Researcher: The target is an AMED_5909 family protein from Pseudonocardiaceae.

Target sequence: MDERRPAAVWQDVQACQTLMQVHEALARLRPPKGADAARWVTYRRRSAAAYEQIADIDRGHHHEALYWAQRERTQANEIARHGVPKPGGSGAGQS

Starting minibinder: MKTLKELLKLVYGLSAPLYFAIERGDEAEVEKTFREIENFLRNRLKEVRKSKMPKREKRRIIKSIKEEMKEVGKTRRGIMAAFRRLKRAR

This is the structural model for those sequences.
């Protein structure tokens, strides 16, 4: 088993009570520049789930939280299809 | 007296994607993101109005969307004013 537990770090996000707290926690979990596509896709999808969860907790920001969830899912799907944008590496379709 | 770091701390807690645009001084990207949020809320309003849910539930959800639209607009204006302060301080 990996000695580091990403789920334990992601537990901080699950404990959030407000949209602002989720934003802050996700910023601390952001992959470093140069992280591979799989790490970015995982980050974006988990972020989307966190925004979906907070939408039902921080009800005064319900609809705004859903915007952020959709944005993260869209970004995850783009990376999954086209990879992380790189110099000369993105754009032309896939077969 | 407010620094870029203090502005970023205020906005960073509001949106992680905006953090880097503000750090770069990319006022256009920040405004674009707020326009995207406002457009998303407007589209949700249209969807709720077209839905077949009970009228009382529609009114409740429409009210909540409109309240959030008002708050998003207020936040956008505050952040854009902060950008103007930072530009003057330069």
């Amino acid at each position: 088993m990996d000695e580091r537990r990403p789920a334990a770090v992601w537990q901080d996000v699950q404990a959030c009570q407000t949209l602002m707290q989720v934003h802050e926690a996700l910023a601390r979990l952001r992959p470093p520049k140069g992280a591979d596509a799989a790490r970015w896709v995982t980050y974006r999808r988990r972020s989307a789930a966190a925004y979906e969860q907070i939408a039902d907790i921080d009800r005064g920001h319900h609809h705004e939280a859903l915007y952020w969830a959709q944005r993260e899912r869209t970004q995850a799907n783009e990376i999954a299809r086209h990879g992380v944008p790189k110099p000369g590496g993105s754009g032309a379709g896939q077969s | 007296m407010k620094t870029l770091k203090e502005l970023l701390k205020l906005v960073y807690g509001l949106s992680a994607p905006l953090y880097f645009a503000i750090e770069r001084g990319d006022e256009a990207e920040v405004e674009k993101t707020f326009r995207e949020i406002e457009n998303f809320l407007r589209n949700r309003l249209k969807e709720v109005r077209k839905s077949k849910m009970p009228k009382r539930e529609k009114r409740r959800i429409i009210k909540s969307i409109k309240e959030e639209m008002k708050e998003v607009g207020k936040t956008r204006r505050g952040i854009m004013a902060a950008f103007r302060r930072l530009k003057r301080a330069r």

Modeller: Every structure here, and every gain, loss or lack of change, is computed rather than measured.

Researcher: What does F20→N/F40→S, in binder helices 2 and 3, do?

Modeller: It is predicted to impair binding severely. F20 originally rests against target R30, and F40 against target L66, Y67 and Q70. The variant has no reliable placement. Losing aromatic surface may be responsible, though the replacements cannot be judged separately.

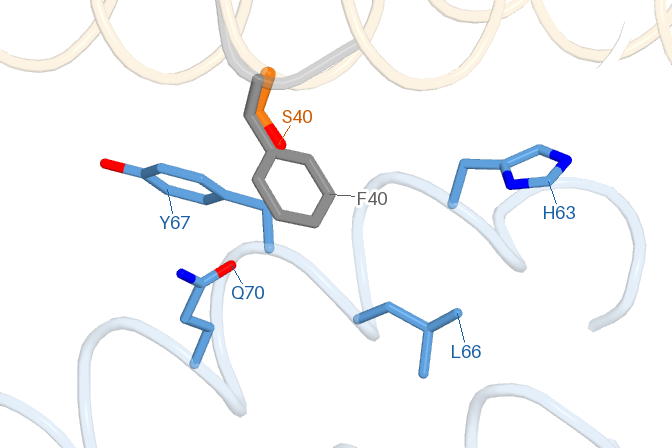
F40→S near target H63, L66, Y67 and Q70, with the old side chain gray, the new one orange and target residues blue. Dashes in these pictures mark polar contacts in a single prediction; the description keeps to bonds found in a majority of the models.

Researcher: And I37→F/F40→Y, both in helix 3?

Modeller: Predicted affinity is much lower. Position 37 keeps target Y67 but trades W68 for E64, while Y40 retains only Y67. Binder R44 also loses its hydrogen bond to target H63. The larger side chains may fit this patch poorly.

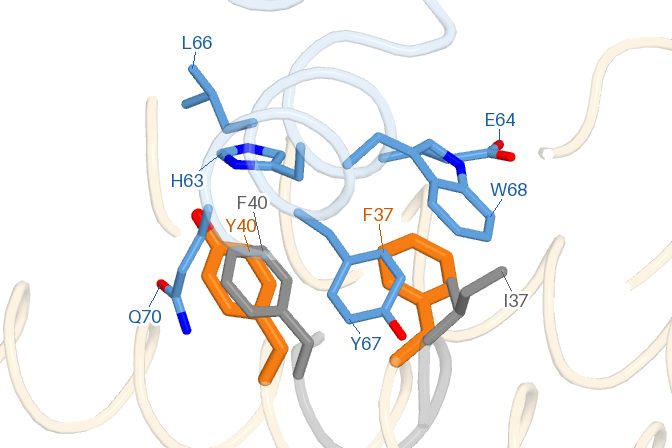
I37→F/F40→Y with target H63, E64, L66, Y67, W68 and Q70.

Researcher: What about Y12→F in the loop before helix 2, with E36→T in helix 3?

Modeller: The calculation strongly disfavors it. Y12 has no consistent partner, whereas E36 hydrogen-bonds to target Y67 and forms a salt bridge with R71. Threonine is shorter and uncharged, but without a dependable model of the complex the cause stays open.

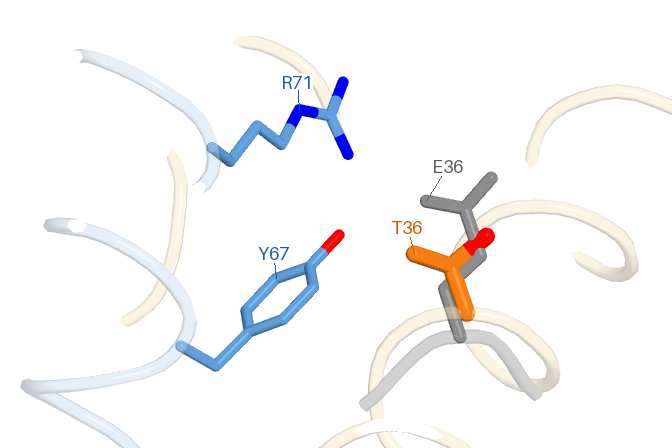
E36→T, overlaid on the reference pose, with target Y67 and R71.

Researcher: How does F40→R/R44→T fare along helix 3?

Modeller: It is predicted to bind far worse. A charged side chain replaces the ring against target L66 and Y67, and the arginine that hydrogen-bonds to target H63 is gone. The new arrangement is uncertain, so neither can be singled out.

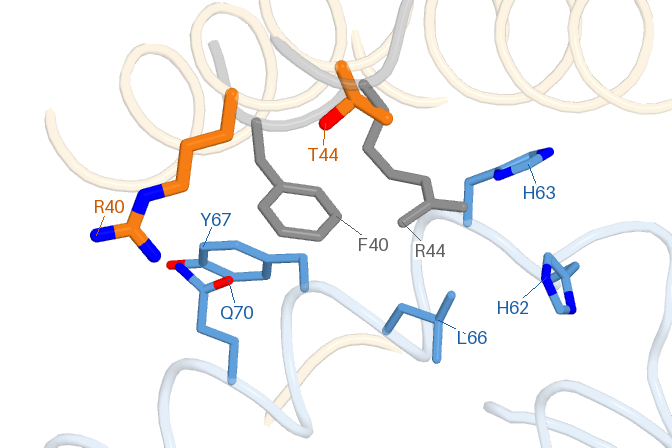
F40→R/R44→T, overlaid on the reference pose, with target H62, H63, L66, Y67 and Q70.

Researcher: Take A16→S in helix 2 with E68→A in helix 4.

Modeller: That is predicted to be highly deleterious. Binder E68 hydrogen-bonds to the backbone of target H62, H63 and E64, where a helix begins. Carboxylates suit the exposed amides at such sites, and alanine merely grazes this one. Position 16 also loosens from target A27, but I suspect the lost hydrogen bonds matter more.

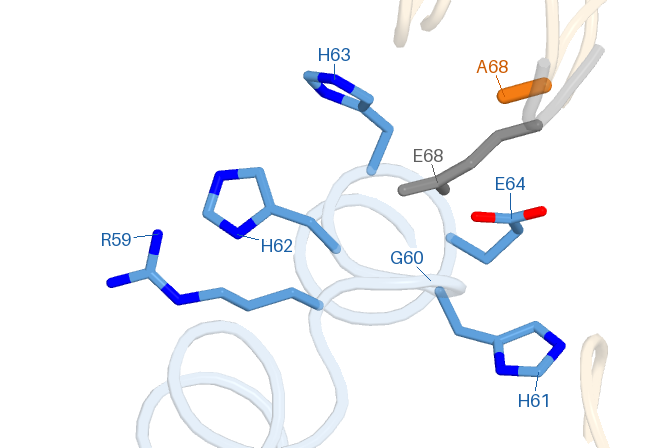
E68→A with target R59 through E64.

Researcher: What of L14→F in the loop and I61→S in helix 4?

Modeller: The pair is predicted to be neutral. Position 14 skims the target either way, and position 61 loses only a marginal contact with target H63. Binder A16 and P17 meet target H23 as S15 leaves it, and the salt bridge from binder E36 to target R71 disappears without evident net cost.

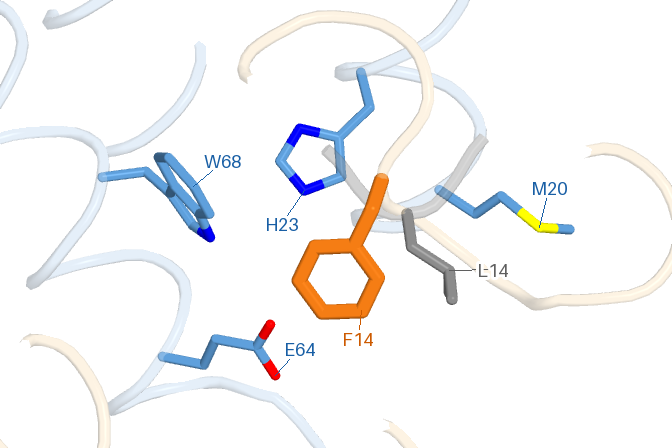
L14→F with target M20, H23, E64 and W68.

Researcher: And A16→G/E68→H?

Modeller: Predicted binding is much weaker, with no trustworthy pose. Glycine removes the methyl group against target A27 and can destabilize a helix. Histidine is unlikely to reproduce glutamate's hold on the target backbone.

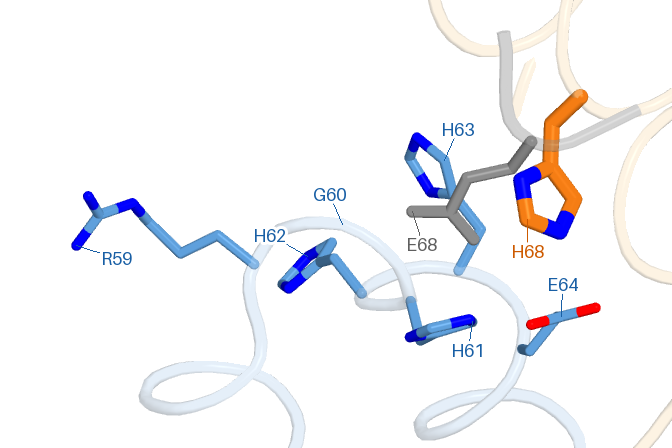
E68→H with target R59 through E64.

Researcher: What happens with Y12→N/F20→D?

Modeller: Predicted affinity is about unchanged. N12 brushes target M20, and D20 gives up the contact with target R30 without finding another. The F20 ring appears dispensable, which points toward F40→S as the trouble in the first design.

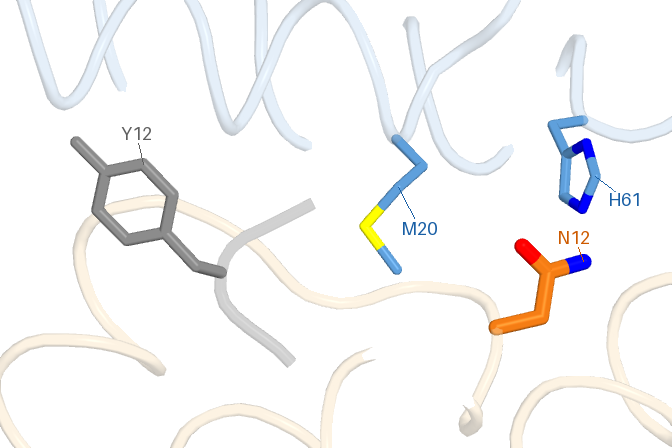
Y12→N, with the old binder overlaid on the new pose, near target M20 and H61.

Researcher: Suppose helix 3 carries E36→D/R44→D.

Modeller: This is strongly disfavored by the calculation. Position 36 keeps its charge but has less reach toward target Y67 and R71. Position 44 reverses charge and loses the long side chain lying against target H63. No convincing complex emerges to distinguish these effects.

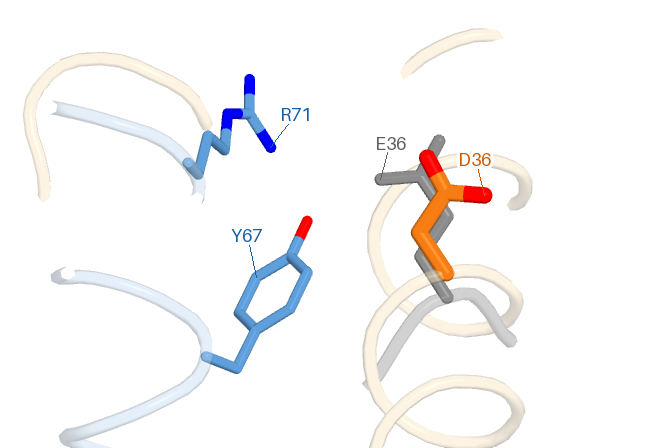
E36→D with target Y67 and R71.

Researcher: How about I37→E/F40→L?

Modeller: It is predicted to bind much worse, and its placement is unresolved. I37 normally lies against target Y67 and W68, where burying a carboxylate would probably be costly. Leucine keeps position 40 hydrophobic but lacks the ring's broad face.

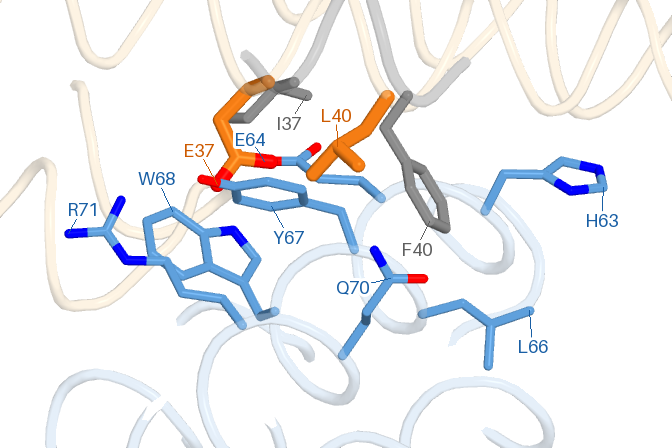
I37→E/F40→L, overlaid on the reference pose, with target H63, E64, L66, Y67, W68, Q70 and R71.

Researcher: Consider L41→Y in helix 3 and E71→S in helix 4.

Modeller: The design is predicted to impair binding, though less drastically. Y41 keeps leucine's contact with target H63 and adds E64, while S71 loses the hydrogen bond to target H61. Either the added bulk or the lost bond could contribute.

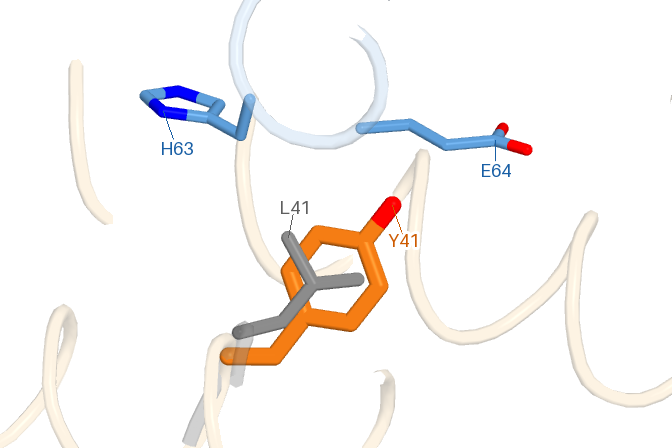
L41→Y with target H63 and E64.

Researcher: What about G13→M in the loop with T33→Y in helix 3?

Modeller: Predicted affinity falls sharply. Position 13 stays at the fringe, near target H23. Position 33 leaves target W68 and hydrogen-bonds to R71 instead, while binder A16 loses target A27. The larger residues may disturb the fit more than a new bond can repay.

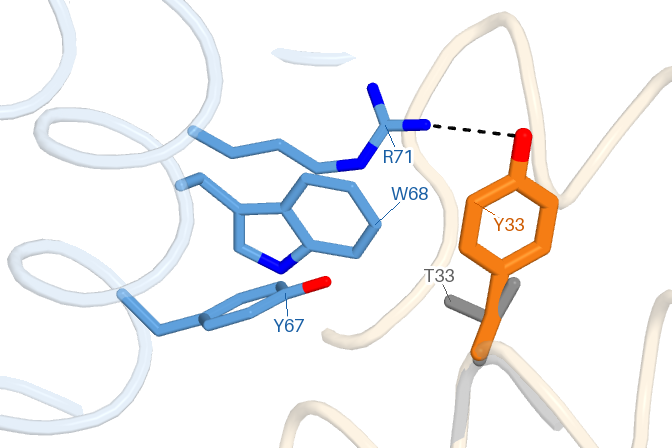
T33→Y with target Y67, W68 and R71.

Researcher: And L14→F/A16→M?

Modeller: The calculation finds little difference. F14 only glances off target M20, and M16 meets target A27 as alanine does. Binder S15 loses target H23, but there seems to be room for both larger side chains.

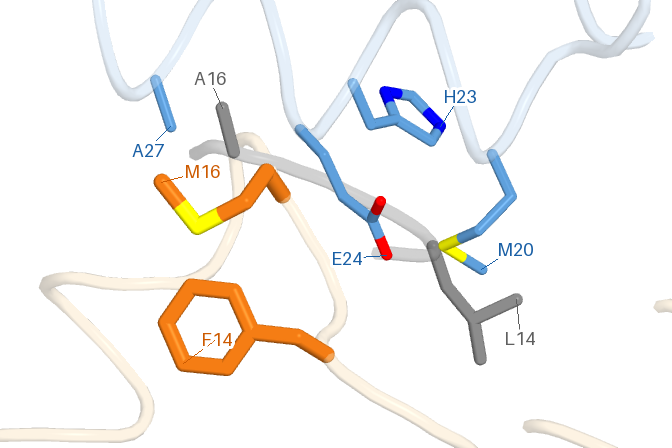
L14→F/A16→M with target M20, H23, E24 and A27.

Researcher: What does A16→S/P17→D do at the start of helix 2?

Modeller: It is predicted to improve binding and becomes the reference. S16 keeps target A27 and adds a hydrogen bond to R30. Where proline leans on target W68 and R71, D17 forms salt bridges with target R30, R44 and R71. That positive cluster plausibly outweighs repulsion from nearby target E72.

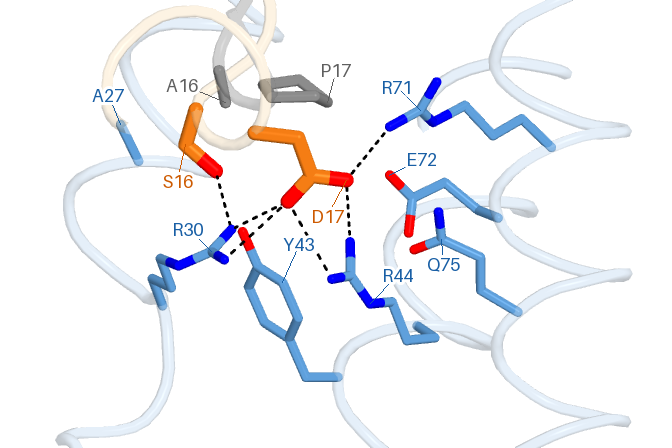
A16→S/P17→D with target A27, R30, Y43, R44, R71, E72 and Q75.

Researcher: From there, what about S16→M/D17→S?

Modeller: It is predicted to be very deleterious. M16 retains target A27 but loses the bond to R30, and S17 replaces the salt bridges with a hydrogen bond to target R71. Since methionine is tolerated at 16 earlier, losing the negative charge is the likelier cause.

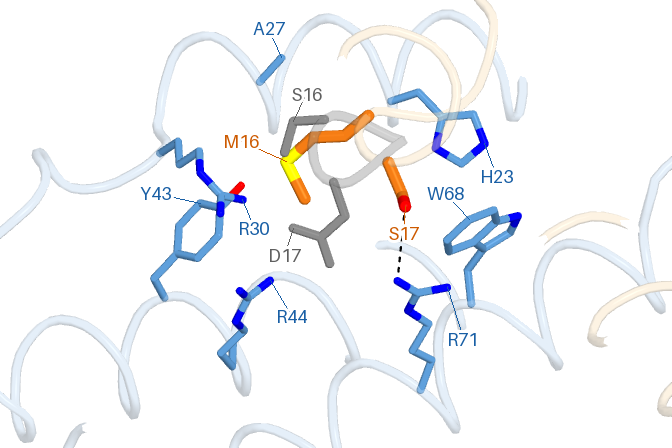
S16→M/D17→S with target H23, A27, R30, Y43, R44, W68 and R71.

Researcher: And Y19→K in helix 2 together with E36→D?

Modeller: This is predicted to bind better, and it is carried forward as the reference. Y19 has no stable partner, but K19 forms a salt bridge with target E24 and lies against A27. The backbone of binder G13 also bonds to E24. D36 still touches target Y67, though its hydrogen bond and the bridge to R71 are gone. The lysine may drive the gain, but it is not isolated. Tolerance of D36 here also casts suspicion on the earlier R44→D.

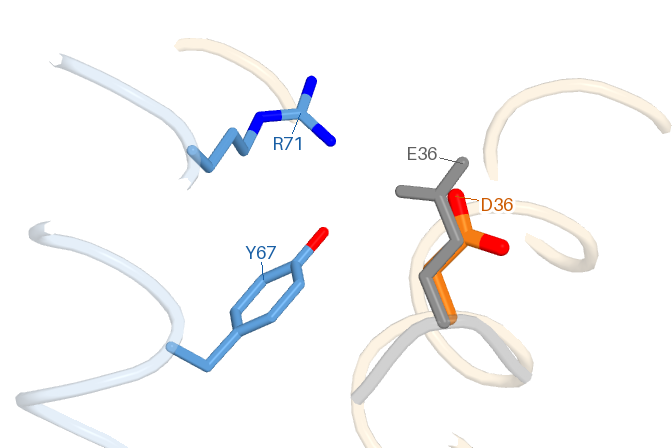
E36→D with target Y67 and R71.

Researcher: How does I37→L/E71→V compare?

Modeller: It is predicted to be neutral, so the reference stays. L37 keeps target Y67 and exchanges W68 for E64. F37 makes the same exchange earlier, so that alone hardly explains that design's decline. V71 loses the bond to target H61, suggesting it is optional.

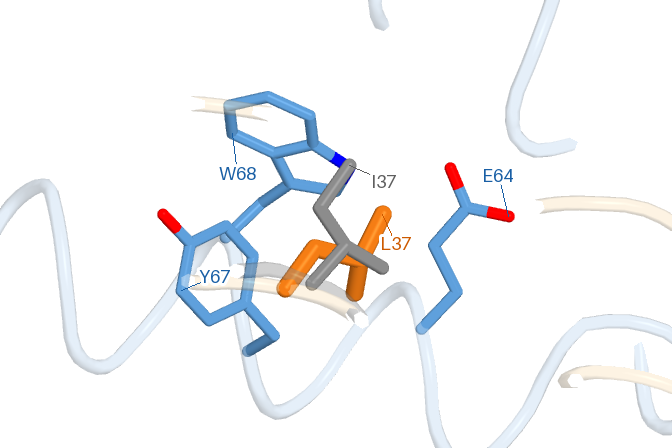
I37→L with target E64, Y67 and W68.

Researcher: What of I37→F/E68→I?

Modeller: Predicted affinity is far lower. F37 sits against target E64 and Y67 instead of Y67 and W68. I68 touches target H63 and E64, but its side chain cannot hydrogen-bond to their backbone. The binder shifts, and its loop leaves target E24, with new polar contacts apparently failing to compensate.

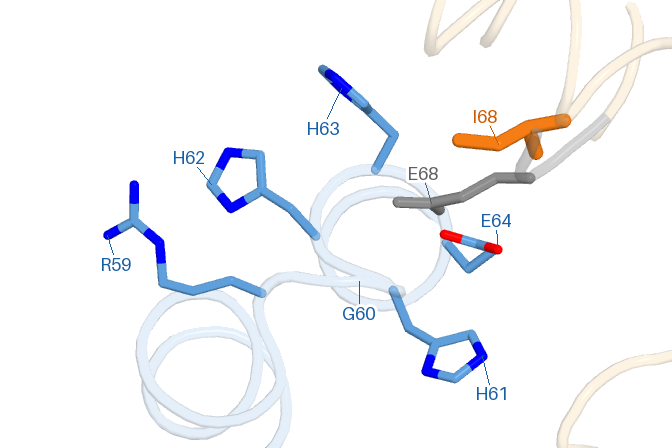
E68→I with target R59 through E64.

Researcher: And F20→H/R44→T?

Modeller: Predicted binding stays much the same. H20 preserves the contact with target R30. T44 still touches target H63 without the hydrogen bond, while binder E68 gains one to H63 and loses one to the H62 backbone. This tolerance suggests F40→R is the main problem in the earlier pairing with R44→T.

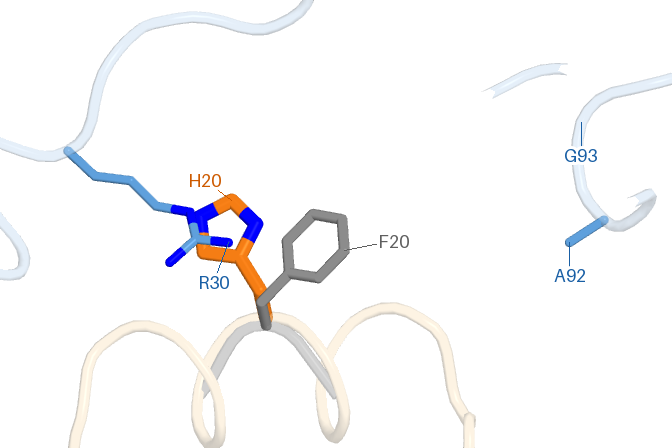
F20→H with target R30, A92 and G93.

Researcher: Which design is best overall?

Modeller: The one carrying A16→S/P17→D/Y19→K/E36→D, which is predicted to bind far better than the start, with a confidently modelled interface.

Final sequence: MKTLKELLKLVYGLSSDLKFAIERGDEAEVEKTFRDIENFLRNRLKEVRKSKMPKREKRRIIKSIKEEMKEVGKTRRGIMAAFRRLKRAR

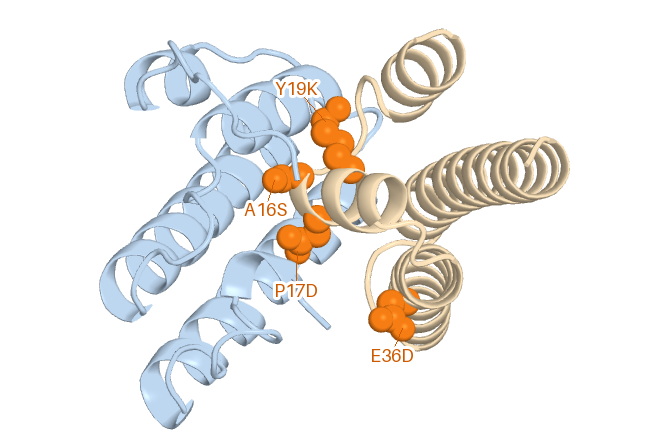
The final complex, with the target pale blue, the binder pale orange and side chains that differ from the start as orange spheres.

Researcher: What does this target want from a binder?

Modeller: The predictions favor complementary charges on helix 2: aspartate at 17 facing target R30, R44 and R71, serine beside it at 16, and lysine at 19 facing target E24. On helix 3 they favor phenylalanine at 40 against target L66, Y67 and Q70, with isoleucine or leucine at 37 against Y67. On helix 4 they favor glutamate at 68, bonding to the backbone of target H62 through E64.

Binder positions 14, 20 and 71 look more forgiving, and 44 accepts threonine. Every design replacing F40 or E68 is strongly disfavored, as is the one removing D17. The predictions also caution against aromatic bulk at 33, 37 or 41, and negative charge at 37 or 44, although each of these comes paired with another replacement.